Changing a nanobody against a bacterial STAS/SEC14 domain-containing protein

The target is a bacterial STAS/SEC14 domain-containing protein: MRFDIARDDERRQLIVTVSGPVTTEDVSKLIAAVRGESVSTYGLLYDAREIDVNGEMTAYYIRDLAASARLHAPLGGASIAIVTNNEALHGLARMYASLIEGSGYLVEVFQDRESAARWLDETSIDRH

The starting binder is a nanobody, numbered sequentially along its chain: EVQLVESGGGLVQAGGSLRLSCVASGITISDRFLAWYRQPPGNERDWVATIWEGGTYYADSVKGRFTVSRDNAKNTLYLQMNSLEPEDTATYYCWDLRYNIWGQGTLVTVSS

A model of the two together, with the target as the first chain:
């Protein structure tokens, strides 16, 4: 898995673009990189449109990502937007959302990055 | 070659029950990541339920009413649907993660 992390400090968004097949090492590296940005109050945008989900290990990776999110949930909550472009990937994103239900996150799935970013703006906890 | 074939769809009254089957060929369903999706009329396919080694998972809209299971001896995935609502009307598909393949679908119509 390749990933790129971009900070948008004006919108208070962390934008993570992921692509290719997923490995255990890559998931661990992604989790560490996101935490290393030290912006737990930012909205989180995962652009997963280019990820390859055809591997048998994909379900374990989704569980690992969910477990990490639950373990590190900020006290004030946070918003996660997931961008997908096909029905299978959309369903996997919905499964992820169900796994972190009740952890203080708001999670929503979108078909394009602009809609996801706008939703993060509208649901930002720092709007209080 | 890998194929998934759904069956068991039909017309049922609200509050009723129906069991869908998905027979697999070319693969053994034990220990695989398999899912049910549904496509309501005029909409995209949406996730319903998943079964894999780590357990079973359900969309909020069906939780408590639907049960996914498998029979390894028959190489068949099942979806037991109880307390059906008109909003459950859709073509139901089974899906295999490894090969990213879909069945042809089976239509479920829930009347009020």
């Amino acid at each position: 898995m390749r990933f790129d992390i971009a900070r948008d400090d004006e919108r208070r968004q962390l934008i993570v673009t992921v692509s290719g097949p997923v490995t255990t090492e890559d998931v661990s590296k992604l989790i560490a990189a996101v935490r290393g940005e030290s912006v737990s109050t930012y909205g989180l945008l995962y652009d997963a449109r280019e990820i390859d989900v055809n591997g048998e290990m994909t379900a374990y990776y989704i569980r690992d990502l969910a477990a990490s999110a639950r373990l590190h949930a900020p006290l004030g909550g946070a918003s996660i937007a997931i961008v997908t472009n096909n029905e299978a990937l959309h369903g996997l994103a919905r499964m992820y959302a169900s796994l972190i239900e009740g952890s203080g996150y708001l999670v929503e799935v979108f078909q394009d990055r602009e809609s996801a970013a706008r939703w993060l703006d509208e649901t930002s906890i720092d709007r209080h | 070659e890998v194929q998934l074939v759904e069956s068991g769809g039909g017309l049922v009254q609200a509050g009723g029950s129906l069991r869908l089957s998905c027979v697999a060929s070319g693969i053994t369903i034990s220990d695989r990541f398999l899912a049910w999706y549904r496509q309501p009329p005029g909409n995209e396919r949406d996730w319903v339920a998943t079964i894999w080694e780590g357990g079973t998972y359900y969309a909020d809209s069906v939780k408590g009413r639907f049960t996914v299971s498998r029979d390894n001896a028959k190489n068949t995935l099942y979806l037991q649907m109880n307390s059906l609502e008109p909003e459950d009307t859709a073509t139901y598909y089974c899906w295999d993660l490894r090969y990213n393949i879909w069945g042809q679908g089976t239509l479920v119509t829930v009347s009020s």

All structures and effects on binding here come from computer predictions, and none is measured.

The first mutant changes the binder with S30→E and F33→L, both in CDR1. S30 has no steady contact, while F33 rests on target A59, L92 and M95. In predicted binding, the advantage goes to the starting design, which remains the parent, the best design so far and the base for further changes. The mutant cannot be placed reliably on the target. Leucine may cover that hydrophobic patch less well here, but the two changes cannot be separated.

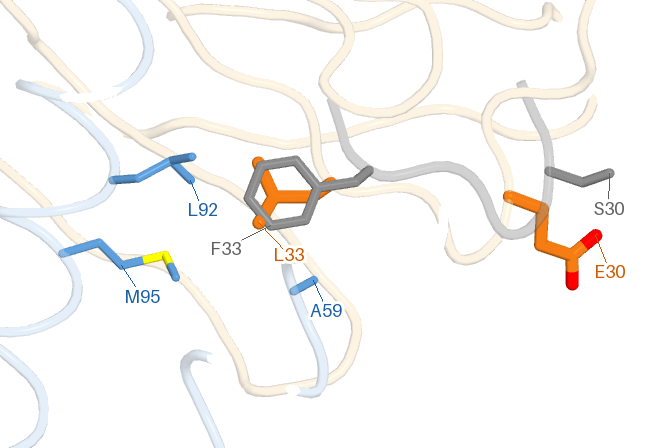
F33→L and S30→E, with old side chains in gray, new ones in orange, and target A59, L92 and M95 in blue. Here and below, any dashes link polar atoms that lie close in one sampled model; only those that persist from model to model count as bonds in the text.

R98→K changes a CDR3 arginine that lies against target E56 and forms a salt bridge with it. This mutant is predicted to bind better and becomes the parent. The lysine only grazes target N54, G55 and E56. Elsewhere, binder W47 gains contact with target S98, and binder K63 loses its salt bridge to target E101. These contacts do not readily explain the gain, though they suggest neither salt bridge is essential.

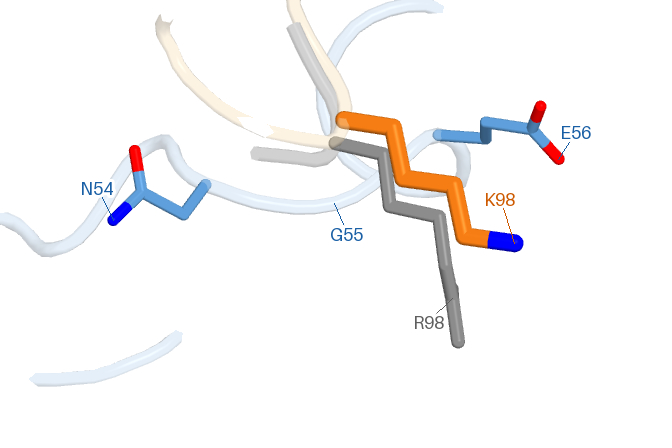
R98→K with target N54, G55 and E56.

W52→H changes a CDR2 tryptophan that sits against target A59, Y60 and R63. The mutant is computed to be a far worse binder than the parent, so W52 stays. No dependable binding position emerges. Histidine is smaller and more polar, and probably cannot replace the broad surface that tryptophan lays along this helix.

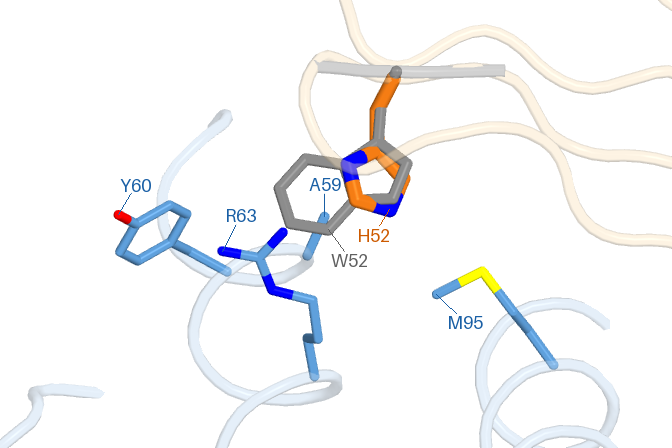
W52→H on the parent's pose, with target A59, Y60, R63 and M95.

Y57→L and A59→P come together in CDR2. Binder Y57 touches target L99, while binder A59 has no steady partner. With these changes, the binder appears in the prediction to hold the target more tightly, and both are carried forward. L57 meets target R63 and M95, and P59 brushes target S98. The binder shifts: its F33 reaches target T58, its W47 reaches target L99, and its Y37 moves a hydrogen bond from the backbone of target A88 to that of G91. Leucine may fit the new position better, or proline may stiffen the backbone, but neither is tested alone.

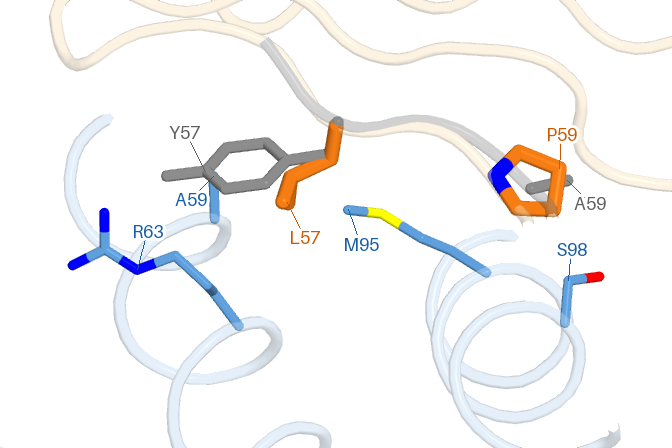
Y57→L and A59→P, with the old binder laid onto the new pose beside target A59, R63, M95 and S98.

The next mutant combines F33→L, L57→Y and, in CDR3, Y99→D. F33 touches target T58, A59, L92 and M95, L57 touches target R63 and M95, and Y99 has no steady contact. The predicted binding advantage goes to the parent by a wide margin. In a shifted pose, L33 keeps only target A59, Y57 meets target M95 and L99, and D99 finds no lasting partner. Thinner packing at position 33 may contribute, though the new charge could matter too.

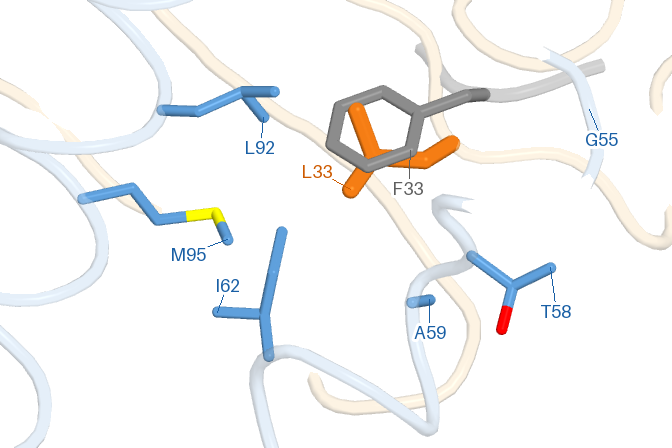
F33→L with target G55, T58, A59, I62, L92 and M95.

G54→W puts a large ring in CDR2, where glycine only skims target Y60. This mutant is predicted to bind far worse and is set aside. With no trustworthy pose, the reason is uncertain. The loop, with its present neighbors, may lack room for the ring or rely on glycine's flexibility.

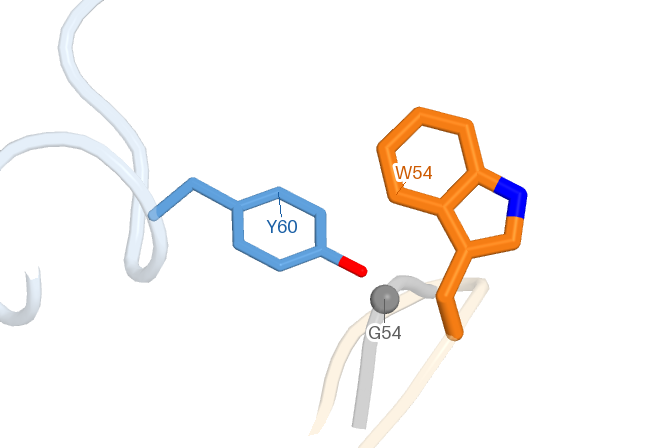
G54→W with target Y60.

T50→V swaps a hydroxyl for a methyl group at a CDR2 position touching target M95. The mutant is modelled as a far worse binder than the parent, and T50 stays. Its placement is unresolved. Since the two side chains are similar in size, the hydroxyl may have a structural role that the target contacts do not reveal.

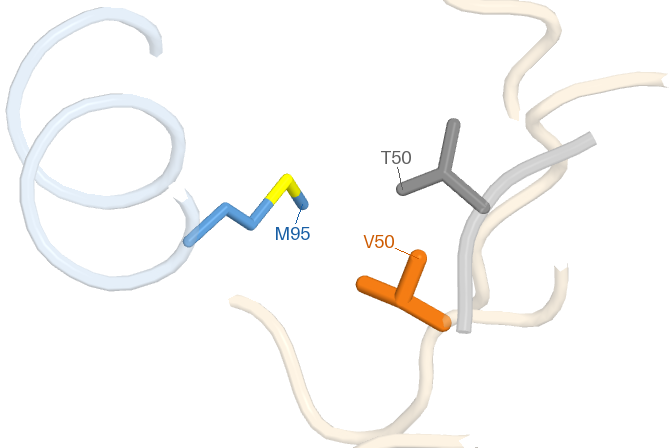
T50→V with target M95.

F33→Y adds a hydroxyl to the ring lying on target T58, A59, L92 and M95. With this change, the binder is expected to hold the target much less tightly, so the parent stands. Y33 touches target G55, A59 and L92 but loses T58 and M95, and binder L97 comes away from target L92. The hydroxyl probably fits poorly in this largely nonpolar space and displaces the ring.

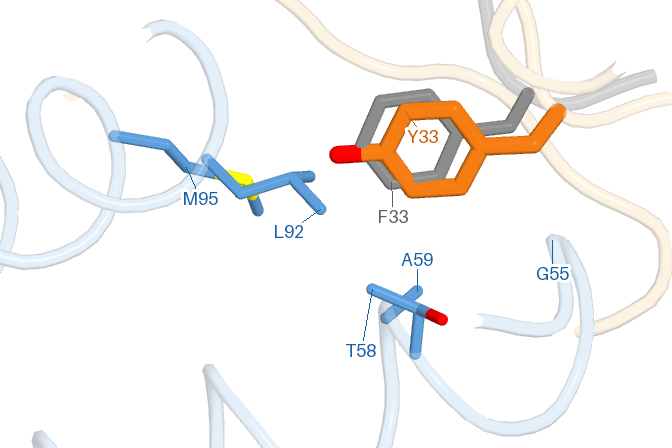
F33→Y with target G55, T58, A59, L92 and M95.

F33→D arrives with two CDR3 changes, L97→V and N100→Y. F33 covers the same patch as before, L97 touches target G55, T58 and L92, and N100 touches target A88. Predicted binding favors the parent, which is kept. D33 touches target A59 and hydrogen bonds to its backbone, V97 just reaches target M57 and L92, and Y100 stays on target A88. The new hydrogen bond may not repay the hydrophobic packing lost at positions 33 and 97.

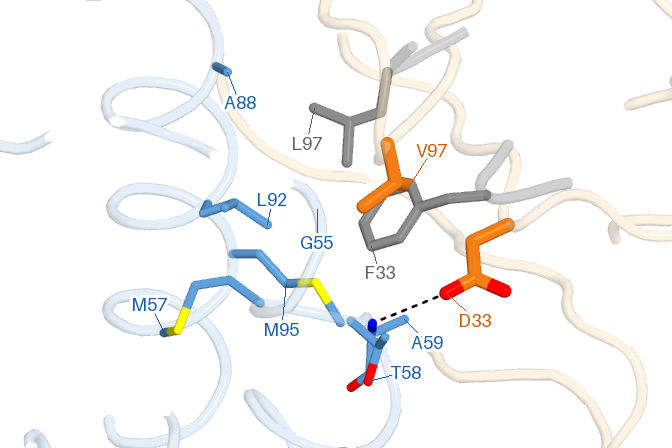
F33→D and L97→V with target G55, M57, T58, A59, A88, L92 and M95.

Another mutant carries F33→L, P59→A and L97→N. In the parent, F33 and L97 share target T58 and L92, while P59 lightly touches target S98. The mutant is predicted to bind far worse and is dropped. It has no reliable pose. Putting polar asparagine beside target L92 is a plausible cost, but any of the changes could contribute.

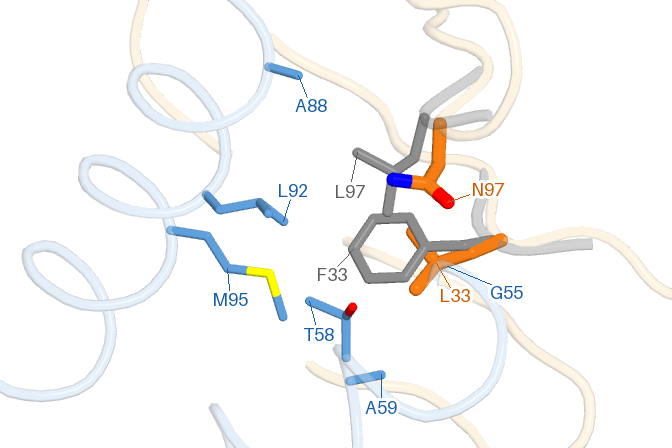
F33→L and L97→N on the parent's pose, with target residues including T58, A59, L92 and M95.

W52→R and L97→F alter two loops at once. W52 now rests on target A59 and Y60, and L97 on target G55, T58 and L92. The result is computed to be a much poorer binder than the parent, and neither change is kept. Its contacts cannot be read with confidence. Arginine might be repelled by nearby target R63, and phenylalanine might crowd the space that leucine fills.

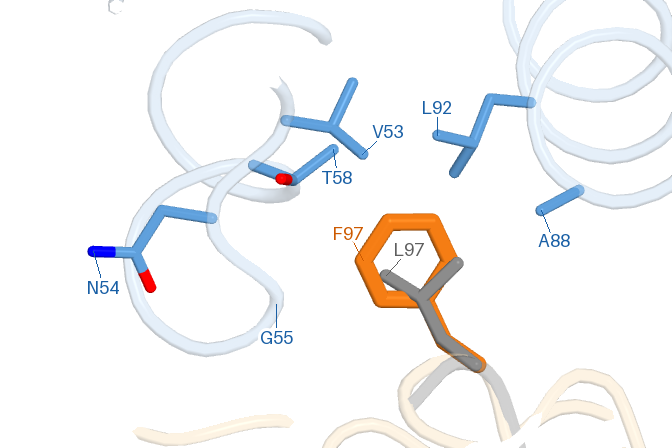
L97→F on the parent's pose, with target V53, N54, G55, T58, A88 and L92.

F33→P, T50→D and Y58→W follow. F33 and T50 both touch target M95, and Y58 in CDR2 grazes target L99. With these changes, modelled binding is far weaker, and the parent is retained. No clear binding position is found. Proline could distort the backbone, and aspartate would bring a charge next to a hydrophobic methionine, but their effects are not isolated.

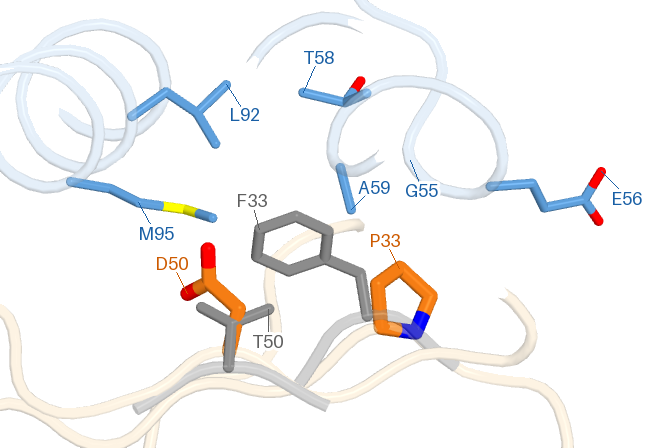
F33→P and T50→D on the parent's pose, with target residues including T58, A59, L92 and M95.

G54→L puts a branched side chain in place of the glycine at the edge of target Y60. The parent has a large advantage in predicted binding and stays. The mutant cannot be positioned reliably. As with G54→W alone, added bulk or lost flexibility may be hard to accommodate when the surrounding residues are unchanged.

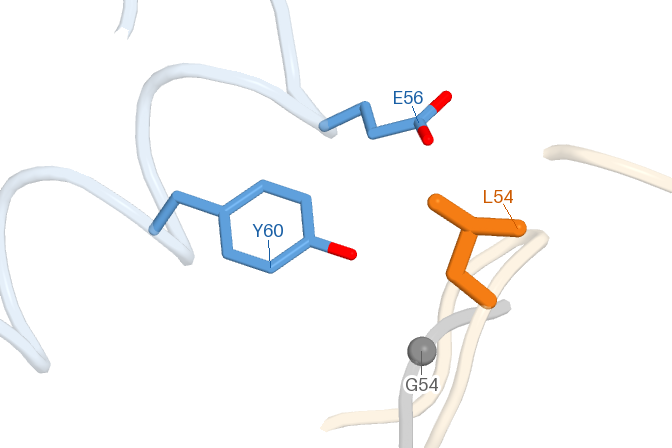
G54→L with target E56 and Y60.

F33→L, G54→W and L57→Y are now combined. F33 lies on target T58, A59, L92 and M95, G54 skims target Y60, and L57 touches target R63 and M95. This mutant is predicted to bind better and becomes the parent. The pose shifts, with L33 on target A59, L92 and M95, W54 across target A59, Y60 and R63, and Y57 on target M95 and L99. Binder Y37 returns its hydrogen bond to the backbone of target A88.

G54→W fares far worse alone, as do the other two changes alongside Y99→D. Perhaps the new residues at 33 and 57 let the binder settle where W54 can lie along the helix. The gain belongs to the combination.

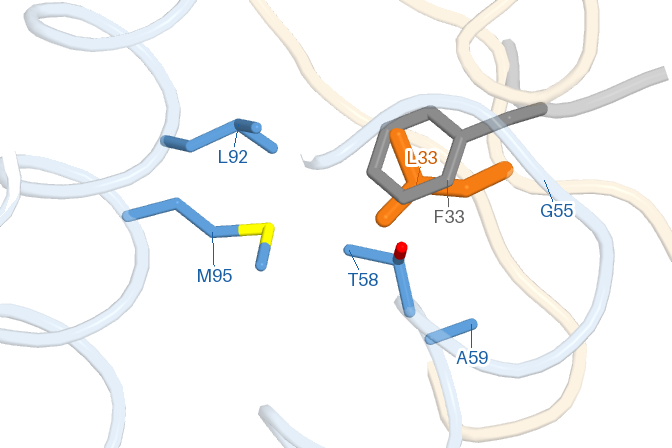
F33→L with target G55, T58, A59, L92 and M95.

L33→M, W54→V and Y57→I revisit those positions, which together cover target A59, Y60, R63, L92, M95 and L99. The mutant is expected to be a far worse binder than the parent and is discarded. It yields no convincing pose. All three replacements are hydrophobic, which suggests that shape or aromatic surface matters as well as hydrophobicity.

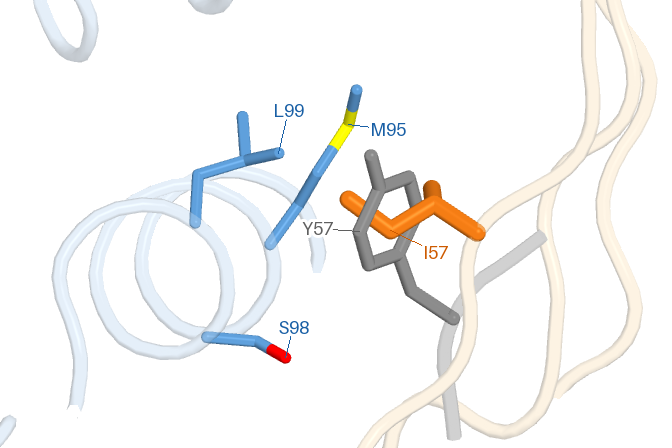
Y57→I with target M95, S98 and L99.

L33→W and Y57→M change the leucine on target A59, L92 and M95 and the tyrosine on target M95 and L99. With this pair, the binder is predicted to grip much less tightly, so the parent stands. The placement is uncertain. Tryptophan may be too large for position 33, although losing the ring at 57 could also cost.

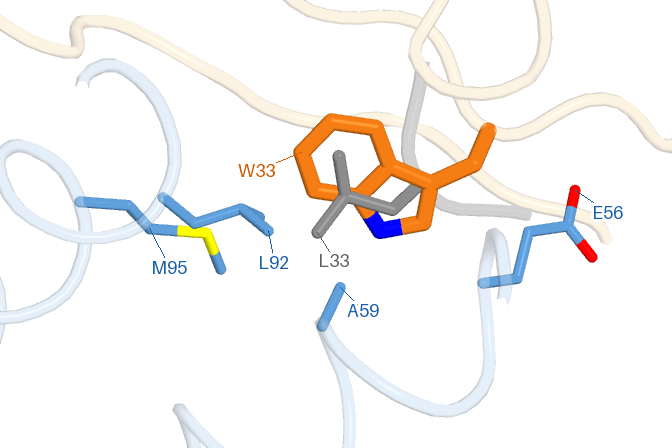
L33→W with target E56, A59, L92 and M95.

W54→F, Y57→Q and P59→T all fall in CDR2. W54 covers target A59, Y60 and R63, Y57 touches target M95 and L99, and P59 brushes target R94. Computed binding strongly favors the parent, which is kept. The mutant has no dependable pose to inspect. A smaller ring, a polar group beside hydrophobic residues and a looser backbone are all possible causes.

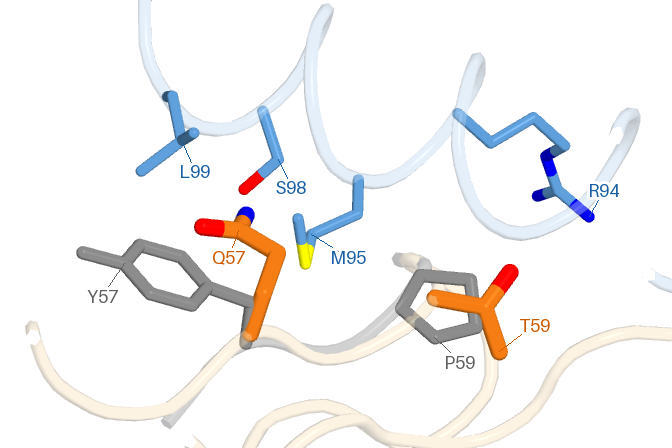
Y57→Q and P59→T on the parent's pose, with target R94, M95, S98 and L99.

Y57→R, P59→V and L97→E come next. Y57 and P59 have the contacts just described, while L97 touches target V53 and T58 and makes a backbone hydrogen bond to target N54. The mutant is predicted to bind far worse and is not kept. It cannot be placed with confidence, possibly because two charged side chains land where uncharged ones provide packing.

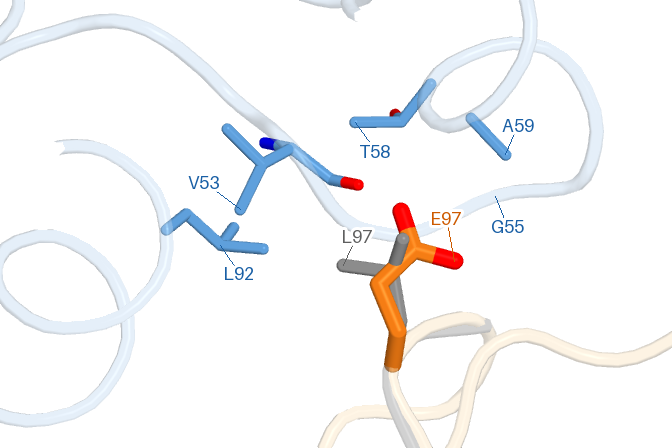
L97→E on the parent's pose, with target V53, G55, T58, A59 and L92.

The best design overall carries F33→L, G54→W, A59→P and R98→K, with position 57 back at its original tyrosine. Its interface is modelled with confidence, and it is predicted to bind far better than the starting design.

Its sequence is: EVQLVESGGGLVQAGGSLRLSCVASGITISDRLLAWYRQPPGNERDWVATIWEWGTYYPDSVKGRFTVSRDNAKNTLYLQMNSLEPEDTATYYCWDLKYNIWGQGTLVTVSS

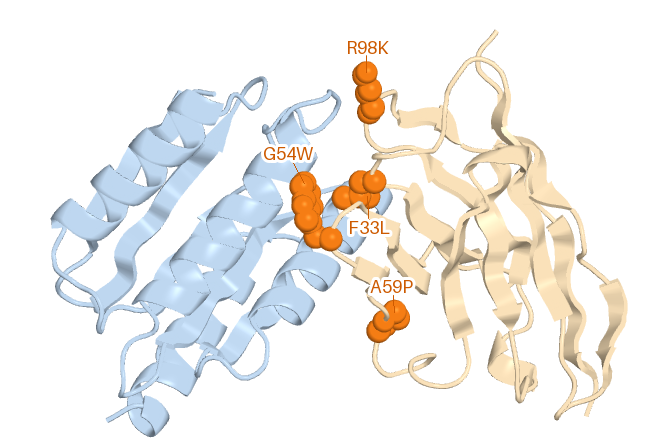
The final complex, with the target in pale blue, the binder in pale orange and side chains that differ from the start as orange spheres.

The predictions favor a binder that covers the target's hydrophobic helical surface at A59, L92, M95 and L99 with closely fitting, uncharged side chains. Binder position 33 takes phenylalanine, or leucine in the company of W54 and Y57. Tryptophan at 52, and at 54 in that combination, spreads over the target helix from A59 to R63. Position 57 suits tyrosine or leucine, depending on its neighbors, with proline retained at 59. Position 50 prefers threonine to valine.

The binder's framework also carries the interface, although no mutant tests it. Its aromatic Y37, W47 and W102 lie along the target helix from A88 to M95, and its R45 and D46 form salt bridges with target E87 and R94. In CDR3, W95 rests on target A88 and L92, while leucine at 97 and lysine at 98 meet the target loop at N54 and G55 through backbone hydrogen bonds.

The predictions argue against tyrosine at binder position 33, histidine at 52, and bulk added at 54 on its own. Mutants that bring charged or polar replacements onto the hydrophobic surface also fare poorly, though most carry several changes. Each side chain is best judged with its neighbors, since a change disfavored alone can be part of a favored combination.